Client: Which surface of the target does this minibinder cover? The target is the ribonuclease VapC from Synechococcales.

Target sequence: MTATAGEQAGPVYLDSCVLLSLFLGDSGFDASETWLLSRDGTELWISHWVLLEFAGVVATCVRRGQLTAERARWIESEFECFRQERLRLLEPRGSDFLQARQWLQQSQDLPLRSGDALHLALAKRHKLTLASTDRGLGQCAQALDLPLQLIG

Starting binder: NKEELIELIDEFIEKSRKFFKENKEYHYPFAFLYFMDKLKKELKKGSSKISKEKIKKYLNRMIEFFKSIEKDNELARELIEILEKMLKLVE

The two are predicted to dock like this:
Amino acid sequence: MTATAGEQAGPVYLDSCVLLSLFLGDSGFDASETWLLSRDGTELWISHWVLLEFAGVVATCVRRGQLTAERARWIESEFECFRQERLRLLEPRGSDFLQARQWLQQSQDLPLRSGDALHLALAKRHKLTLASTDRGLGQCAQALDLPLQLIG
Amino acid sequence: NKEELIELIDEFIEKSRKFFKENKEYHYPFAFLYFMDKLKKELKKGSSKISKEKIKKYLNRMIEFFKSIEKDNELARELIEILEKMLKLVE
Repeated sequence: MTATAGEQAGPVYLDSCVLLSLFLGDSGFDASETWLLSRDGTELWISHWVLLEFAGVVATCVRRGQLTAERARWIESEFECFRQERLRLLEPRGSDFLQARQWLQQSQDLPLRSGDALHLALAKRHKLTLASTDRGLGQCAQALDLPLQLIG
Repeated sequence: NKEELIELIDEFIEKSRKFFKENKEYHYPFAFLYFMDKLKKELKKGSSKISKEKIKKYLNRMIEFFKSIEKDNELARELIEILEKMLKLVE
């Protein structure tokens, strides 16, 4: 007996790294694509923080000569098309920043980045499981007793 | 006609994966391929909730991309031909 993807996966919050792999095409592409295509019935969420982080990475790629401005506009257009088609969007609140700040202050031995702490706070407030290709973030989530789904 | 469109989608997906593996300077068009997979699944079920206008929009976007580089790449020309066949089937 095999459980369906919908049975195993409640609603999910996608880490920015998953989307960056899909749209910029790094080594995480194959795993992210396979995972996402198996999730037709799953609610998939991102937040305004993901939108900002995505734009920041693309802008950096342009500044470093890794992308032309035209190519960056194409990538942003592709991401926006996918977002409208498949993703739900969370709006951050001040309380998400305060939660993230608290974890960073209380768990200084964890290699948790501030941006990742914000992802975790957003996912927690909306009762979403964070999905990520980042094993280090997975270890941090586990240490904080937060649900996480590793891709790959 | 439905079966023909599904076959073209499969051919496009296979050849486009080869193109992007060989031409890493171009970023994989995941939104388009996600849309193609969704269209194929709906065609196989015998129900299509996706409008012809939306299908044409995605196809034309991808054709424009490959046309911008077709002079430099034979596989891009092949991919354009597949997309144009799909466009005719939807019209």

Consultant: It covers a mostly helical face, where a hydrophobic patch of target L22, F23, F29, L36 and F82 lies alongside W74 and the acidic E33, D40, E78 and E85. The binder meets it mainly with helices 2 and 3 and the loop before helix 2. All structures and binding outcomes here are computed, not measured.

Client: As a first step, does H27I+K54Y gain or lose affinity against the starting baseline?

Consultant: It loses predicted affinity and is dropped. In the binder's loop, H27 hydrogen-bonds to the backbone of target L24, which isoleucine's side chain cannot do. On helix 3, tyrosine replaces K54's salt bridge to target E85 with a hydrogen bond and packing. Either mutation could be responsible.

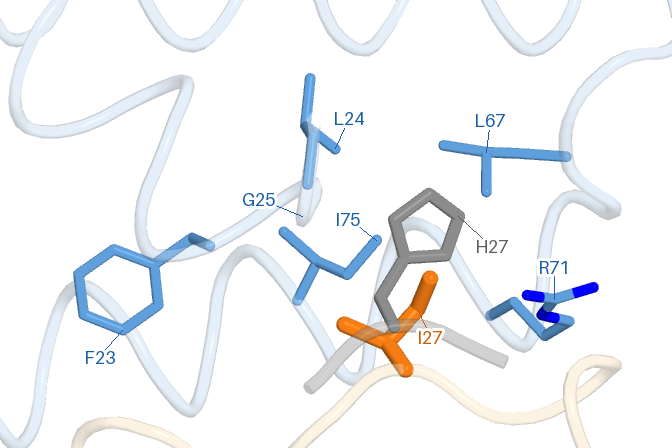
H27I near target L24, R71 and I75, with the old side chain gray, the new one orange and target residues blue. Dashes in these pictures mark polar contacts in a single prediction; the text follows the consensus of the predictions, so the two can differ.

Client: With Y28L+Y34D, would the complex be more or less stable?

Consultant: About equally stable in the prediction, so the baseline stays. Loop position 28 still rests against target F29. On helix 2, aspartate gives up Y34's packing with target L36, L37 and E85 but forms a salt bridge to R86, which may compensate.

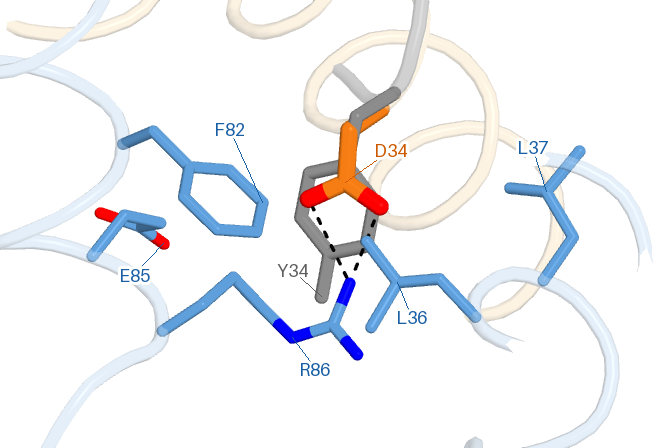
Y34D with target L36, L37, F82 and R86.

Client: What happens to binding with A31S?

Consultant: Predicted binding stays put, and alanine remains. This helix 2 residue touches target E78 and F82. Serine loses F82 but still hydrogen-bonds to E78, so a small polar side chain seems tolerable in this setting.

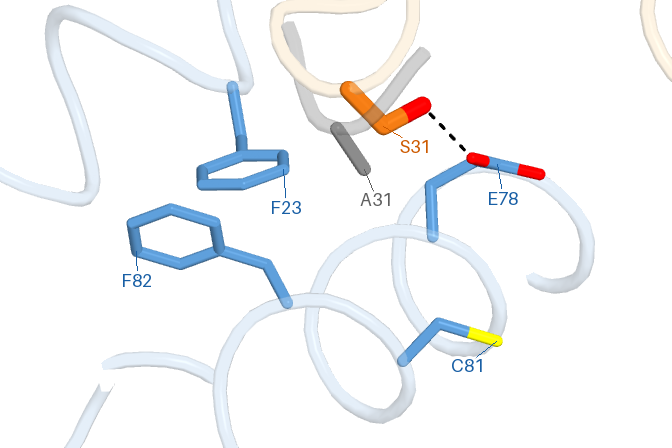
A31S with target E78 and F82.

Client: Where does R17M+F30Y stand relative to the baseline?

Consultant: Behind it in modelled binding. On helix 1, methionine cannot keep R17's salt bridge to target E33. On helix 2, tyrosine retains most of F30's contacts but loses target F29 and brings a hydroxyl to a greasy patch. This step cannot separate the two effects.

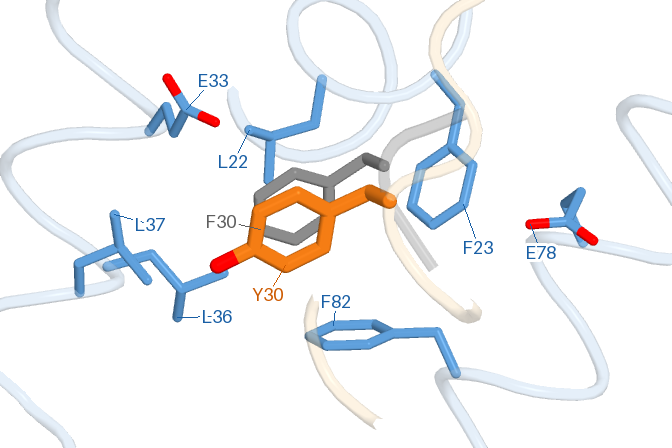
F30Y among target L22, F23, L36 and F82.

Client: Is Y28K+E64A predicted to be an improvement?

Consultant: Yes, and it becomes the baseline. The contacts offer no clear reason. Binder K28 lies against target F29 as tyrosine does, and position 64 on helix 3 has no lasting target contact either way. Elsewhere, binder Y26 gains packing with target R71, while binder R17 loses its salt bridge. Both mutations make the binder more positive, which may suit this acidic face.

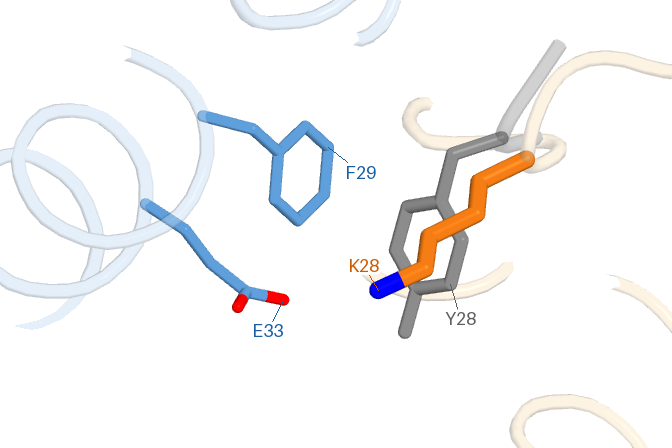
Y28K with target F29 and E33.

Client: Is K41Y+R61Q beneficial, detrimental or neutral?

Consultant: Strongly detrimental, by prediction. On helix 2, K41 pairs with target D40 and hydrogen-bonds to the L37 backbone, and tyrosine does neither. On helix 3, glutamine keeps R61's hydrogen bond to target S77 but loses the E78 salt bridge and the packing with W74 and C81. Removing these charge pairs probably hurts, though their shares are unknown.

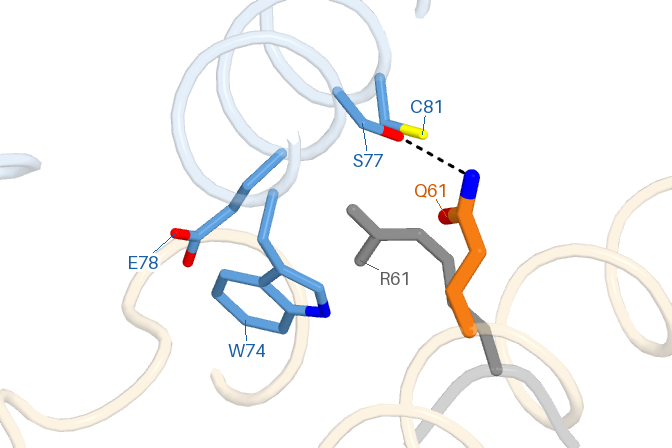
R61Q with target W74, S77, E78 and C81.

Client: Does F65L gain or lose affinity?

Consultant: It loses computed affinity. Binder F65, on helix 3, lies against target R71 and W74, whereas leucine reaches only W74. A flat ring may fit beside that tryptophan better than a branched chain.

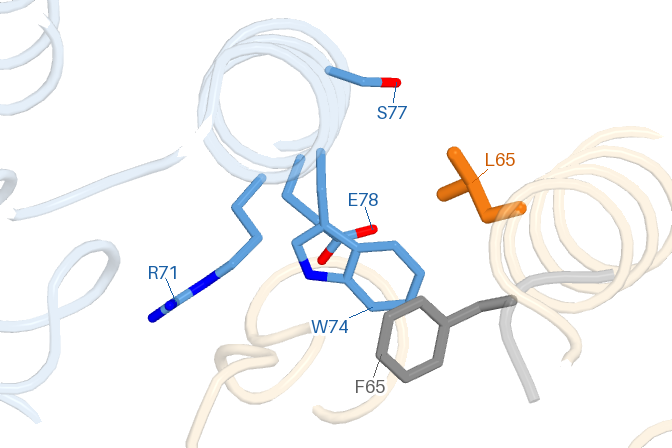
F65L with target R71 and W74.

Client: Would L33N make the complex more or less stable?

Consultant: Much less stable, as modelled. Binder L33 has no persistent target contact, and asparagine only grazes target E33. However, its helix 2 neighbors F30, A31 and K38 lose contacts with target E78, F82 and E85, respectively. The leucine may help hold that helix in place, and asparagine is a poorer helix former.

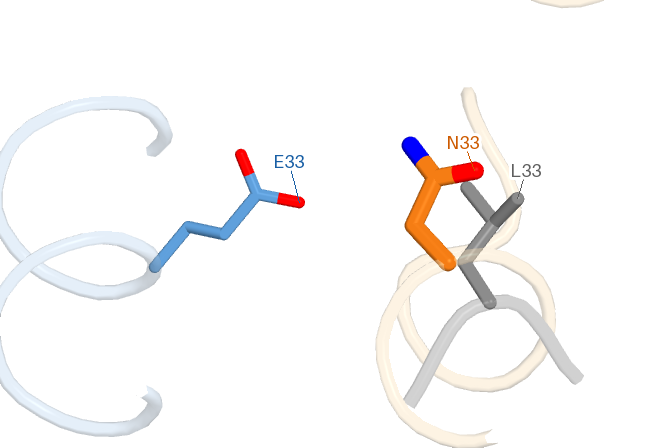
L33N beside target E33.

Client: Suppose K57F goes in. What happens to binding?

Consultant: Predicted binding increases, and this mutation joins the baseline. The lysine on helix 3 makes no regular contact with the target, but phenylalanine settles against target C81, and binder Y34 picks up packing with target E85. The ring plausibly extends the hydrophobic interface.

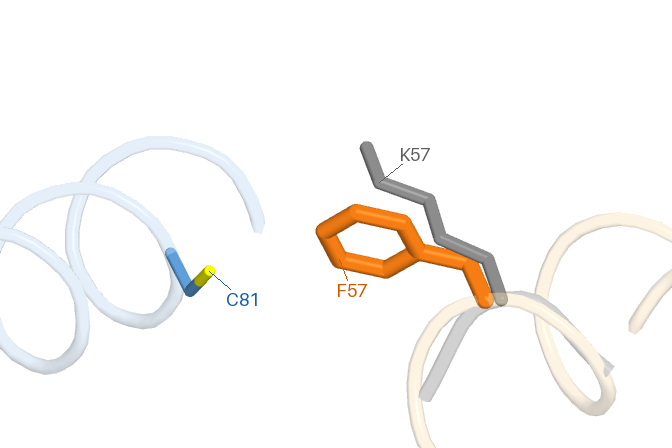
K57F beside target C81.

Client: Where does H27E+A31S stand against that baseline?

Consultant: Far behind in predicted binding. Glutamate trades the loop's hydrogen bond to target L24 for a salt bridge to R71, and serine again loses target F82. Binder F30 also loses its backbone hydrogen bond to target E78, and binder Y34 loses target L37 and E85. Since A31S alone is neutral on the starting design, the cause could be H27E, the pairing or the changed baseline.

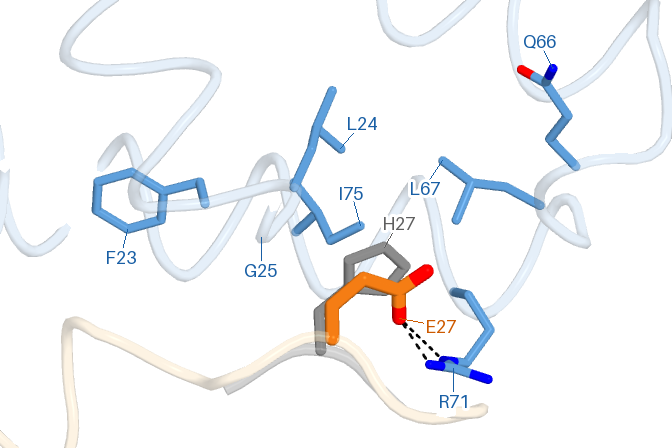
H27E with target L24, L67, R71 and I75.

Client: Is F30H expected to improve on the baseline?

Consultant: No, it is a large step backward. Histidine keeps target L22, F23 and F29 and adds a hydrogen bond to the L22 backbone, but loses E33, L36 and F82. The smaller, more polar ring apparently covers too little of the hydrophobic patch.

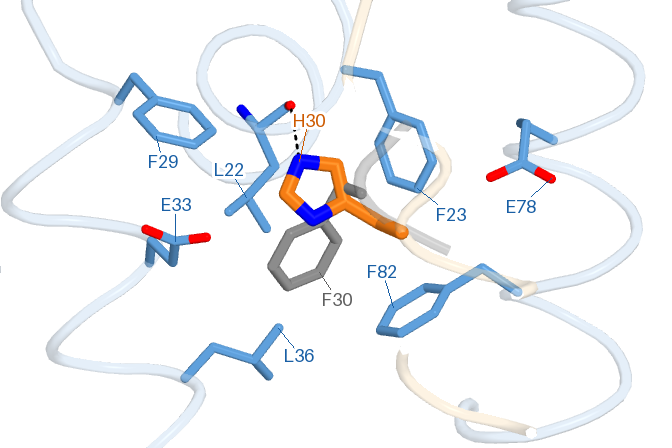
F30H among target L22, F23, F29, L36 and F82.

Client: Which label fits K54R: beneficial, detrimental or neutral?

Consultant: Neutral in the prediction, so lysine stays. Both side chains form a salt bridge from helix 3 to target E85, suggesting that either positive group serves.

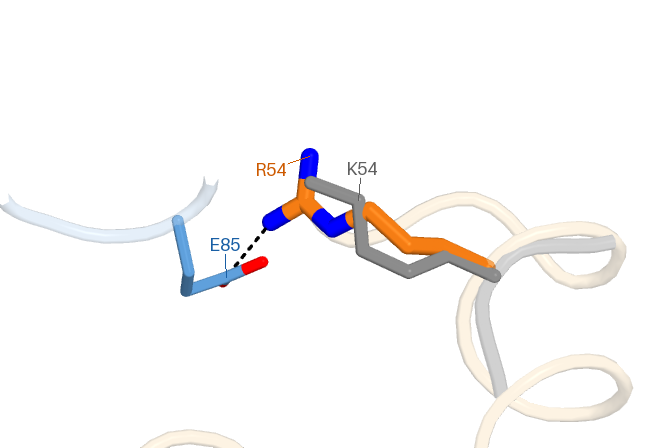
K54R beside target E85.

Client: Does P29Y+Y34L gain or lose affinity?

Consultant: It loses a great deal of predicted affinity, and the binder docks differently. Loop residue P29 only brushes target W74 and E78, while tyrosine there meets target F29 and E33. Leucine at binder position 34 keeps only target F82, losing the wider packing and the R86 hydrogen bond. Proline may be shaping the loop, but neither mutation is isolated.

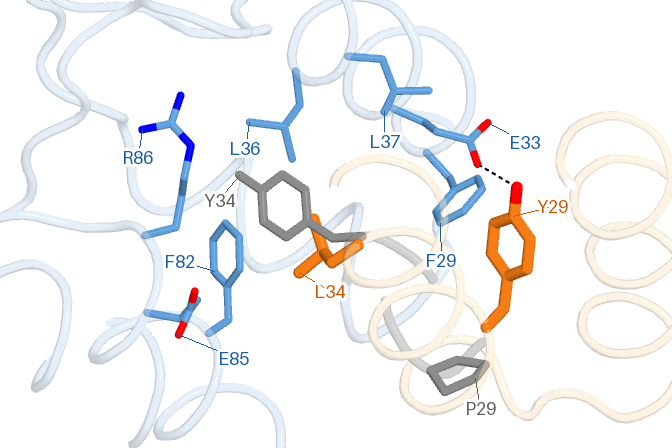
P29Y+Y34L with target F29, E33, F82 and R86.

Client: Would the complex be more or less stable with F65H?

Consultant: About equally stable, as computed, and the baseline is unchanged. Histidine lies against target W74 just as phenylalanine does. Together with F65L, this suggests that a flat ring matters more here than hydrophobicity.

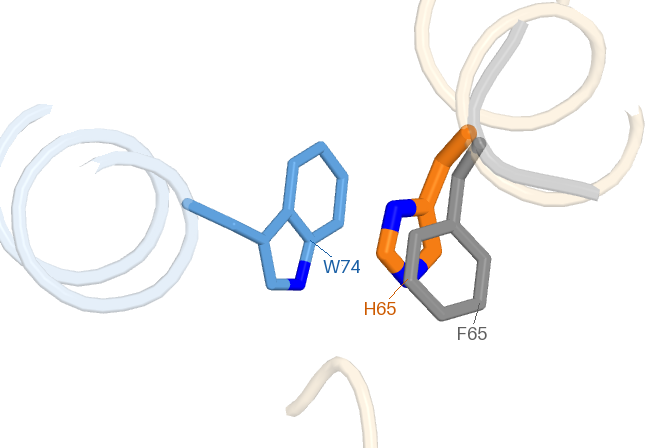
F65H beside target W74.

Client: What happens to binding with H27E alone?

Consultant: Predicted binding holds level, so histidine stays. Glutamate keeps the packing with target L24 and I75, and its salt bridge to R71 may offset the lost L24 hydrogen bond. The large drop with H27E+A31S therefore seems to come from the pairing, or from serine on this baseline.

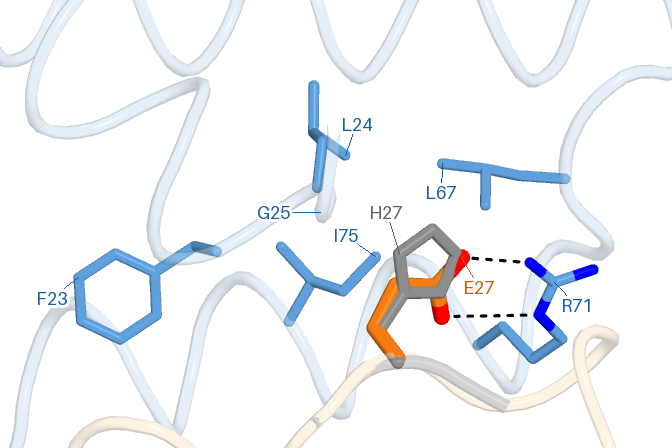
H27E with target L24, R71 and I75.

Client: Where does F30N stand relative to the baseline?

Consultant: Far behind in modelled binding. Like histidine, asparagine hydrogen-bonds to the backbone of target L22 but no longer reaches E33, L36 or F82. Again, a polar bond seems a poor substitute for broad hydrophobic packing.

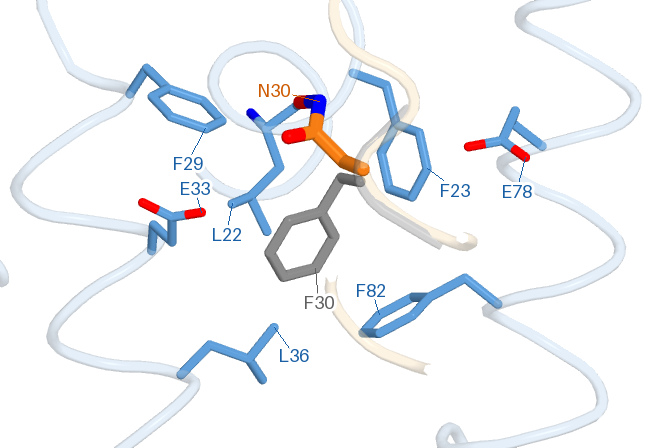
F30N among target L22, F23, L36 and F82.

Client: Which design is best overall?

Consultant: The one carrying Y28K+E64A+K57F. It is predicted to bind far better than the start, with a confidently modelled interface.

Final binder: NKEELIELIDEFIEKSRKFFKENKEYHKPFAFLYFMDKLKKELKKGSSKISKEKIKFYLNRMIAFFKSIEKDNELARELIEILEKMLKLVE

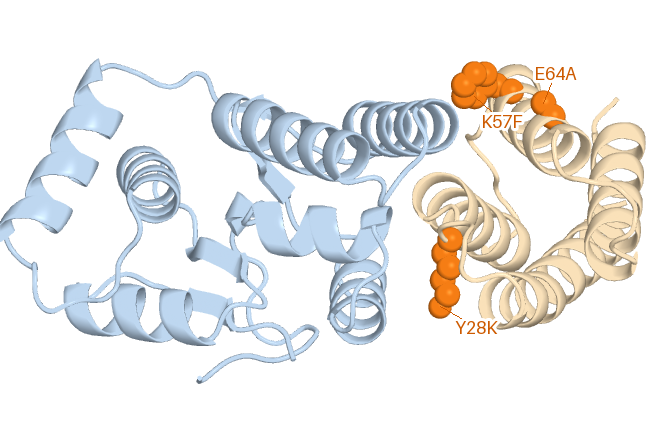
The final complex, with the target pale blue, the binder pale orange and the Y28K+E64A+K57F side chains as orange spheres.

Client: What does this target want from a binder?

Consultant: The predictions favor a large hydrophobic ring at binder position 30, spanning target L22, F23, L36 and F82. They also favor phenylalanine at 57 against target C81 and a flat ring at 65 against target W74. Binder Y34 packs broadly, though aspartate paired with target R86 is tolerated alongside Y28L.

Around that core, they favor positive side chains: binder K41 facing target D40, R61 facing E78, and K38 and lysine or arginine at 54 facing E85. Y28K+E64A helps as a pair. Binder position 27 accepts histidine or glutamate, each with a polar partner on the target.

They disfavor smaller polar residues at binder position 30, leucine at 65, and asparagine at 33, even though the original leucine there makes no lasting target contact. They also weigh against H27I+K54Y and R17M+F30Y, and heavily against K41Y+R61Q, P29Y+Y34L and H27E+A31S. That last pair warns that mutations with neutral predictions in separate steps need not be neutral together.